The binder covered a surface of the teichuronic acid biosynthesis glycosyltransferase TuaH, from Pseudomonadota, where loops and helices presented aromatic and aliphatic side chains among several charged ones. The binder was a nanobody, with three binding loops called CDR1, CDR2 and CDR3. All structures and binding effects described here were computed, not measured.

Target sequence: MLVVGKPSALAGLLLQRLPHCPSLYDAMDDFPAFYTGFSRASLARWERLIAQRVDVIWASSSGINAQWRGYRDDVHLVHNGLDLAAVLGIQPAPTSSTRKVFGYVGTMAFWFDWGWVAALALARPHDEIRLIGPVFEPAAHQLPPNVVLLPACDHGAALQAMAEFDVGLIPFKPNVLTASVDPIKYYEYRALALPVISTDFGEMHCRSDLPGVFISHSLTDLAALAEAALCCERDADEAHAFALQHSWEARFDATKLHS

Starting nanobody: EVQLVESGGGLVQPGGSLRLSCAASGFSSVGIYWIGWVRRAPGKGEELVARIIEGYGDTYYADSVKGRFTISADISKNTAYLQMNSLRVEDTAVYYCARGSFGYMEDPPFDIWGQGTLVTVSS

Co-folded model of the target and the binder:
Amino acid sequence: MLVVGKPSALAGLLLQRLPHCPSLYDAMDDFPAFYTGFSRASLARWERLIAQRVDVIWASSSGINAQWRGYRDDVHLVHNGLDLAAVLGIQPAPTSSTRKVFGYVGTMAFWFDWGWVAALALARPHDEIRLIGPVFEPAAHQLPPNVVLLPACDHGAALQAMAEFDVGLIPFKPNVLTASVDPIKYYEYRALALPVISTDFGEMHCRSDLPGVFISHSLTDLAALAEAALCCERDADEAHAFALQHSWEARFDATKLHS
Amino acid sequence: EVQLVESGGGLVQPGGSLRLSCAASGFSSVGIYWIGWVRRAPGKGEELVARIIEGYGDTYYADSVKGRFTISADISKNTAYLQMNSLRVEDTAVYYCARGSFGYMEDPPFDIWGQGTLVTVSS
């Protein structure tokens, strides 16, 4: 099977030269949207060529799925999935504390909204904002004292650290670079029965009505949003069912790649 | 296979200039990448010095190098550059070129690394 992850001239030529090889376009981003002018037009042309030539398109977000269903019938919406074995190995942590923990585990780079995090910290001055992972692009200004930065850890330790949160955070900047993102953190937090506060970006925009999901649209309502998230009931059976439904095994079974 | 090859390192006096280059070898086409320079000084951890989002043109600089270093990319040559001016002894480090692609935004921002080039700033 030939798997194309990004549009390119070479990918287009391979599809032309190997017409009998089963092929898949894994459309994870709106790649042309990251470019302007001639480069955008060139990338869009190669993407259309690839999309016309492959046997199957997997679209990682609803917007990408709708875009390609206008051209083809064999487009499958395939959201990001969980490593089920890793999640099922995580032990629940006690959450009874007078000081609540709003946490993020991941890289803090250009997509990370430091201003939003600082605003949440100011809205919850007696709670902890716990940020775990490498900081590649630090905050431009001094952070509130209840923001705690902790170093990166391996994936198993990261999942165990998430289990210690009261609320999971996905504080990404809503912009052209994040507009097609389906964050893996959503699946991990919900599989650990955590309520999730997210900014309004990418696939999170489509999840505002889902159980345990709280979408921030402004900095002025963070106190109310944080309180609503903390009041959210955590249901271990619901979280287990969620983990099974959103595993990579479940994704592959639904797409018929096994047959 | 994509490989990154750094060049332009060496010995330079304080206040001098160097231009580092990072050329991609193997297959590379128009894509969505951030390209960056990470340095490791003796006894210190890694520091992201600068990065550029190829095509989009957005840049980042560490506070330690702002106003002195400039990152750029030439898409037609598949090459990124780091112009380093007003060099200081504390800029002495191995400089690694790195590339990452958009996707998950949750795992390492760079997935392809060069071998590194040594920059020594000494009188």

Residues were numbered sequentially along each chain, not by an antibody scheme. Each mutant was made from and compared with the reference, meaning the best design so far.

## Mutant 1: position 32

As a result of mutating isoleucine 32 to leucine, predicted affinity was essentially neither gained nor lost. Both CDR1 residues lay against the target's Phe31, Phe34 and Tyr35, although leucine lacked a backbone hydrogen bond to Tyr35. This aromatic patch apparently accepted either hydrophobic isomer. The starting design remained the reference.

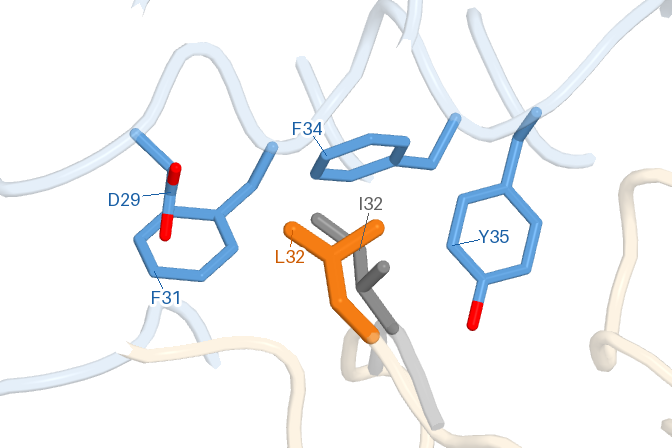
Isoleucine 32 to leucine, with the old side chain gray, the new one orange, and target Phe31, Phe34 and Tyr35 blue. Throughout, dashed lines are the polar contacts of just the one model drawn; the discussion ignores those that don't recur across predictions.

## Mutant 2: position 104

For the tyrosine 104 to asparagine mutant, computed affinity improved. In CDR3, tyrosine had touched the target's Asn80 and Ile184, whereas asparagine found no steady partner. Meanwhile, binder Phe102 gained contact with target Leu177, so removing the bulky ring may have let the loop settle better. This mutant became the reference.

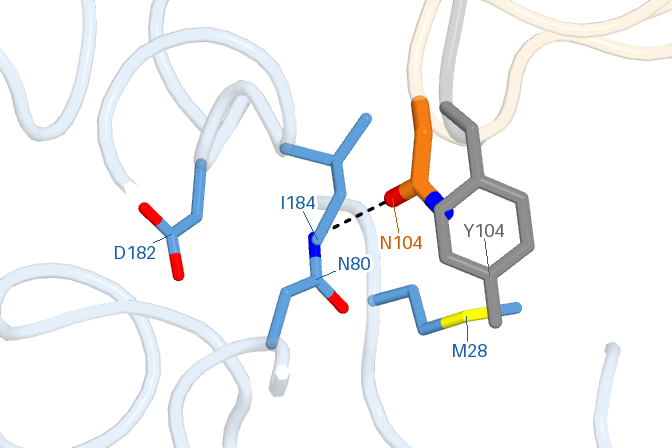
Tyrosine 104 to asparagine, beside target Asn80 and Ile184.

## Mutant 3: positions 27 and 102

Following mutation of phenylalanines 27 and 102 to tyrosine, the nanobody was predicted to bind about as strongly as before. Tyr27 in CDR1 still touched target Leu10 and added a hydrogen bond to its backbone. Tyr102 in CDR3 retained the target partners Phe34, Phe110 and Leu177. A new hydrogen bond often just replaces one to water, which may explain the tie. Neither mutation was kept.

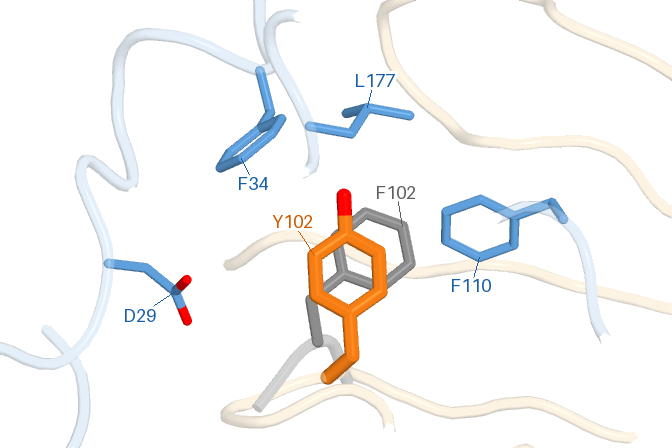
Phenylalanine 102 to tyrosine, among target Phe34, Phe110 and Leu177.

## Mutant 4: position 32 again

Here isoleucine 32 to tryptophan was examined, and modelled binding was largely unaffected. Tryptophan kept the target's Phe34 and Tyr35 and made a backbone hydrogen bond to the latter, but lost Phe31. Binder Phe102 also left target Leu177. Gains and losses may have balanced, and the reference kept isoleucine.

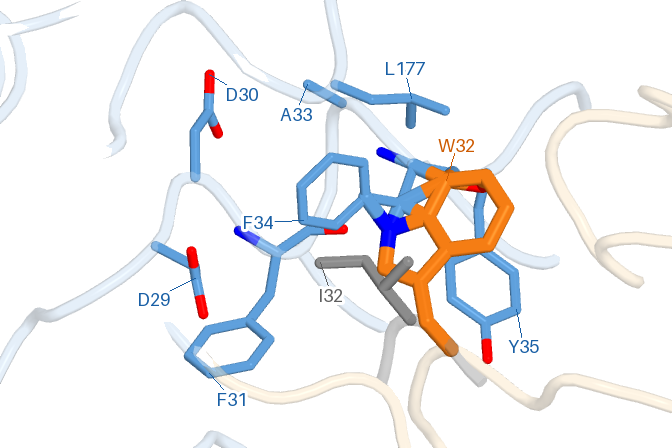
Isoleucine 32 to tryptophan, near target Phe31, Phe34 and Tyr35.

## Mutant 5: position 109

In the case of proline 109 to valine, predicted binding suffered. This CDR3 proline had nestled against the target's Thr107, Trp111 and Phe136. Valine held none of them steadily, and binder Phe102 lost target Leu177. Proline's ring restricts the backbone, so it probably shaped the loop as well as supplying contacts. It was retained.

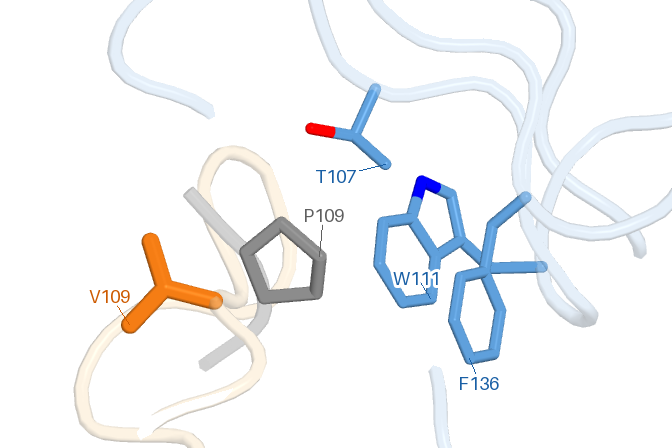
Proline 109 to valine, beside target Thr107, Trp111 and Phe136.

## Mutant 6: positions 56 and 110

As a result of mutating tyrosine 56 to phenylalanine and phenylalanine 110 to threonine, much predicted affinity was lost. Tyr56 in CDR2 had touched target Val176, and the binder's Phe110 in CDR3 had rested on target Phe136. The mutant could not be placed reliably, leaving its contacts unknown. Losing the aromatic pairing was a plausible cause, but the two mutations were not separated. Both were discarded.

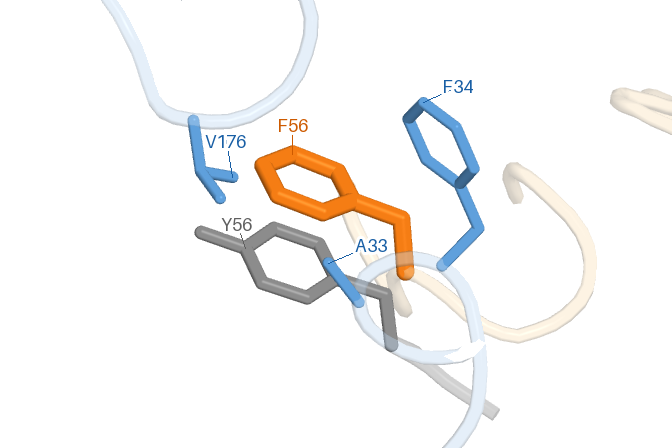
Tyrosine 56 to phenylalanine, near target Phe34 and Val176.

## Mutant 7: position 110

For the phenylalanine 110 to leucine mutant, computed affinity declined sharply. Again no trustworthy binding arrangement emerged, this time after a single mutation. Leucine is hydrophobic but, like threonine, lacks a flat ring, which suggested that target Phe136 favored an aromatic partner here. The reference stood.

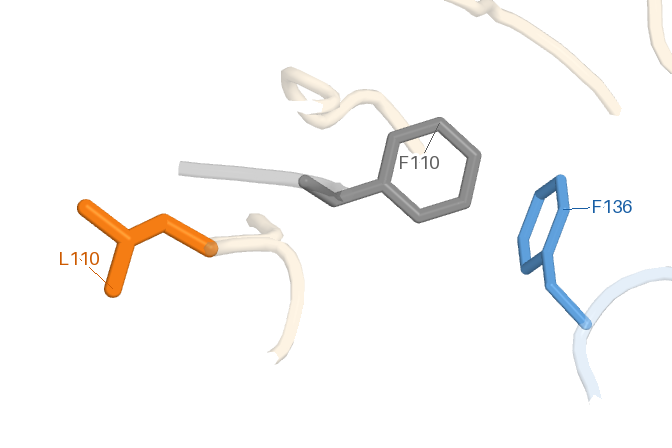
The binder's phenylalanine 110 to leucine, beside target Phe136.

## Mutant 8: positions 34 and 105

Following mutation of tryptophan 34 to valine and methionine 105 to isoleucine, the nanobody was predicted to bind more strongly. Val34 in CDR1 kept target Phe110 but gave up Trp111. Ile105 in CDR3 retained methionine's packing against target Phe110, Trp111 and Val181 and added Phe172, though a backbone hydrogen bond to Trp111 disappeared.

Elsewhere, binder Glu106 traded packing against target Ile184 for Phe172, binder Pro109 reached target Phe110, and binder Phe27 and Leu48 lost contacts. The two branched side chains may have fitted this hydrophobic patch better, but neither could be credited alone. Both entered the reference.

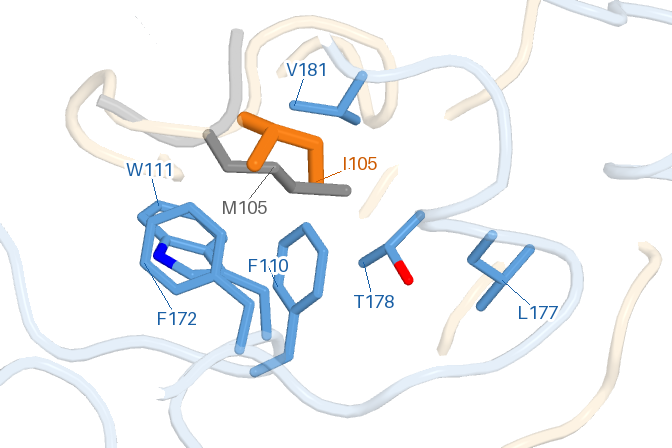
Methionine 105 to isoleucine, among target Phe110, Trp111, Phe172 and Val181.

## Mutant 9: positions 51 and 101

Here arginine 51 to phenylalanine and serine 101 to glycine were examined together, and modelled binding was greatly diminished. Arg51 in CDR2 had formed a salt bridge with target Glu137, and Ser101 in CDR3 a hydrogen bond with target Lys6. The mutant's placement was too uncertain to read. Phenylalanine cannot pair with a carboxylate as arginine does, and glycine loosens a loop, so either could have contributed. Neither was kept.

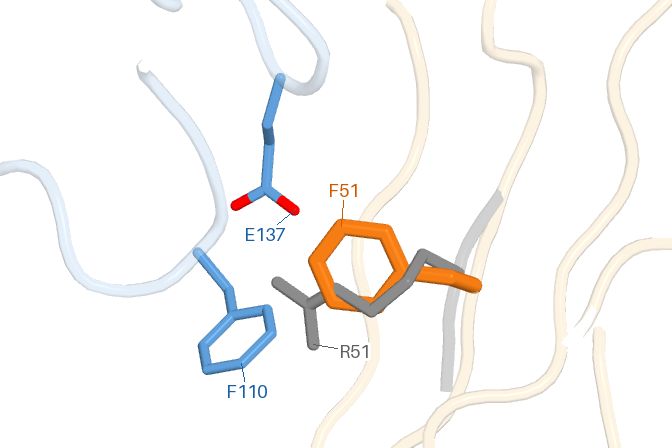
Arginine 51 to phenylalanine near target Phe110 and Glu137, with the mutant laid onto the reference's pose.

## Mutant 10: position 108

As for proline 108 to asparagine, predicted binding improved. This CDR3 proline had leaned on target Phe136, whereas asparagine only grazed Phe136 and Trp111. However, binder Asp107 gained a backbone hydrogen bond to target Thr107, and binder Leu48 and Glu106 regained packing against target Phe136 and Ile184, respectively. Binder Ile32, Tyr60 and Ser101 each lost a contact. The benefit was probably indirect, with a freer backbone letting neighbors adjust. This mutant became the reference.

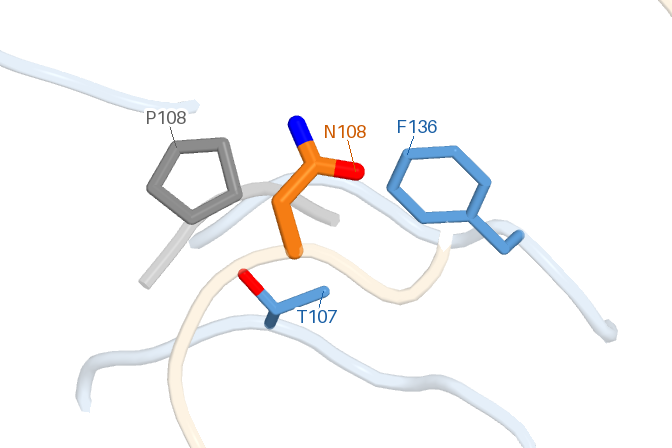
Proline 108 to asparagine, beside target Thr107 and Phe136.

## Mutant 11: positions 105 and 106

As a result of mutating isoleucine 105 to proline and glutamate 106 to aspartate, predicted affinity fell. Pro105 lost the target's Phe110 and Leu177, while gaining Phe172 and a backbone hydrogen bond to Trp111. Glu106 had hydrogen-bonded to the backbones of target Ile184 and Lys185 and formed a salt bridge with Lys185. Of these polar links, the shorter aspartate kept only that to Ile184. Either CDR3 mutation could have been costly, and the reference was unchanged.

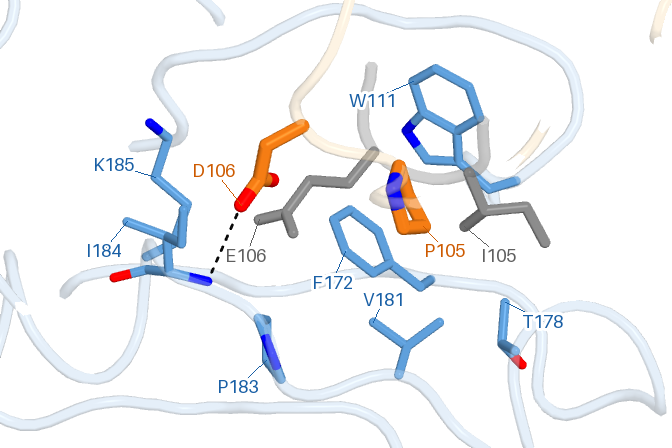
Isoleucine 105 to proline and glutamate 106 to aspartate, near target Trp111, Val181, Ile184 and Lys185.

## Mutant 12: position 105

For the mutant carrying only isoleucine 105 to proline, computed affinity declined. Proline again gave up target Phe110 and Leu177 while hydrogen-bonding to Trp111 through its backbone, and binder Asp107 lost its bond to target Thr107. Proline alone thus sufficed for a decline, perhaps through shorter reach and a stiffer backbone, and the effect of aspartate in the previous mutant stayed unresolved. Isoleucine was retained.

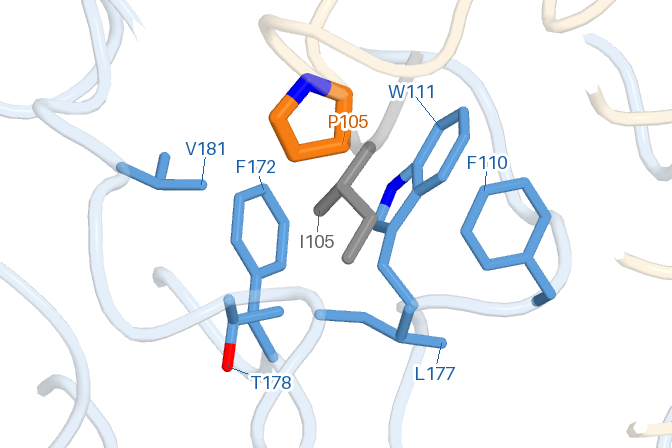
Isoleucine 105 to proline, among target Phe110, Trp111, Leu177 and Val181.

## Mutant 13: positions 56 and 103

Following mutation of tyrosine 56 to valine and glycine 103 to valine, the nanobody was predicted to bind far more weakly. Tyr56 had covered target Val176 and Leu177, but valine merely brushed Val176. In CDR3, Gly103 had skimmed target Asp29, whereas Val103 pressed against target Met28. The binder shifted, and its Ile53 and Ile105 both left target Phe110. A lost ring, added bulk in the loop, or both might have been responsible. The reference stood.

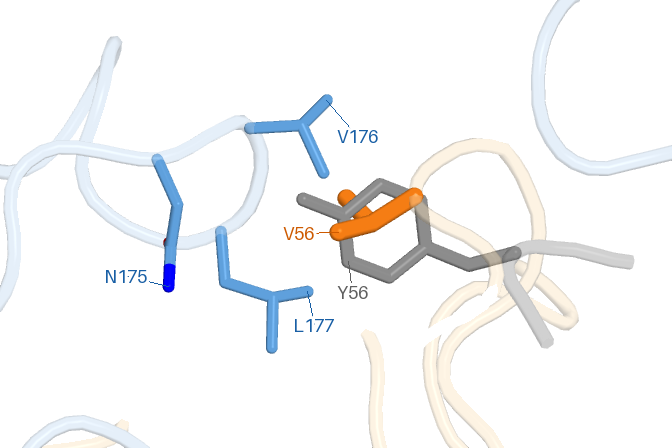
Tyrosine 56 to valine, beside target Asn175, Val176 and Leu177.

## Mutant 14: positions 30 and 106

Here valine 30 to glutamate and glutamate 106 to phenylalanine were examined, and modelled binding was about the same. Position 30 in CDR1 exchanged a glancing contact with target Tyr35 for one with Lys6. Phe106 gave up glutamate's polar links and, as the binder moved, met the target's Phe34, Phe110, Trp111, Leu177 and Val181, while binder Ile105 lost Trp111 and Val181. New hydrophobic burial may have offset the losses. Neither mutation was carried forward.

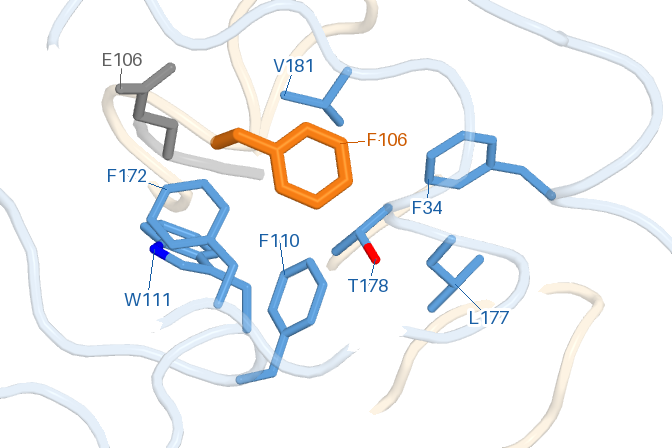
Glutamate 106 to phenylalanine, among target Phe34, Phe110, Trp111, Leu177 and Val181.

## Mutant 15: position 29

In the case of serine 29 to leucine, predicted binding suffered. The CDR1 serine had sat against target Tyr35, but leucine made no lasting contact. The binder shifted, gaining other CDR1 contacts while its Ile53 and Ile105 lost target Phe110 and its Tyr56 lost target Leu177. The larger side chain perhaps did not fit the earlier arrangement, and serine was kept.

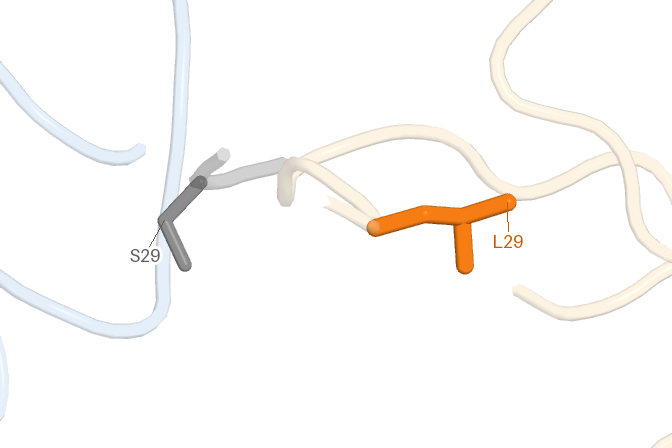
Serine 29 to leucine, with the reference laid onto the mutant's pose and no target residue near enough to be drawn.

## What the predictions favored

The best design overall was mutant 10, predicted to bind far better than the start. It carried tryptophan 34 to valine, tyrosine 104 to asparagine, methionine 105 to isoleucine and proline 108 to asparagine. Its interface was modelled with moderate confidence.

Final nanobody: EVQLVESGGGLVQPGGSLRLSCAASGFSSVGIYVIGWVRRAPGKGEELVARIIEGYGDTYYADSVKGRFTISADISKNTAYLQMNSLRVEDTAVYYCARGSFGNIEDNPFDIWGQGTLVTVSS

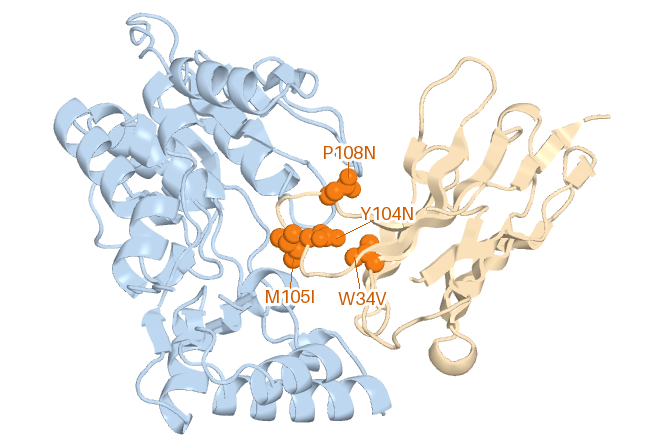
The whole final complex, with the target pale blue, the binder pale orange and side chains that differed from the start as orange spheres.

The predictions favored hydrophobic cover for target Phe110 and its surroundings, supplied by the binder's branched Val34, Ile53 and Ile105, aromatic Phe102 and compact Pro109. They also favored an aromatic ring at binder position 110, against target Phe136. Binder Tyr56 over target Val176 and Leu177, and the salt bridge from binder Arg51 to target Glu137, seemed worth preserving, although both were changed only in double mutants. Binder Glu106 suited target Lys185, yet a rearranged double mutant with phenylalanine there fared similarly, and position 32 tolerated several hydrophobic shapes.

Within CDR3, the predictions preferred small, polar asparagine at 104 and 108, despite its scant contact with the target. They argued against placing proline at 105, replacing it with valine at 109, removing the ring at 110, or enlarging Ser29 in CDR1 to leucine.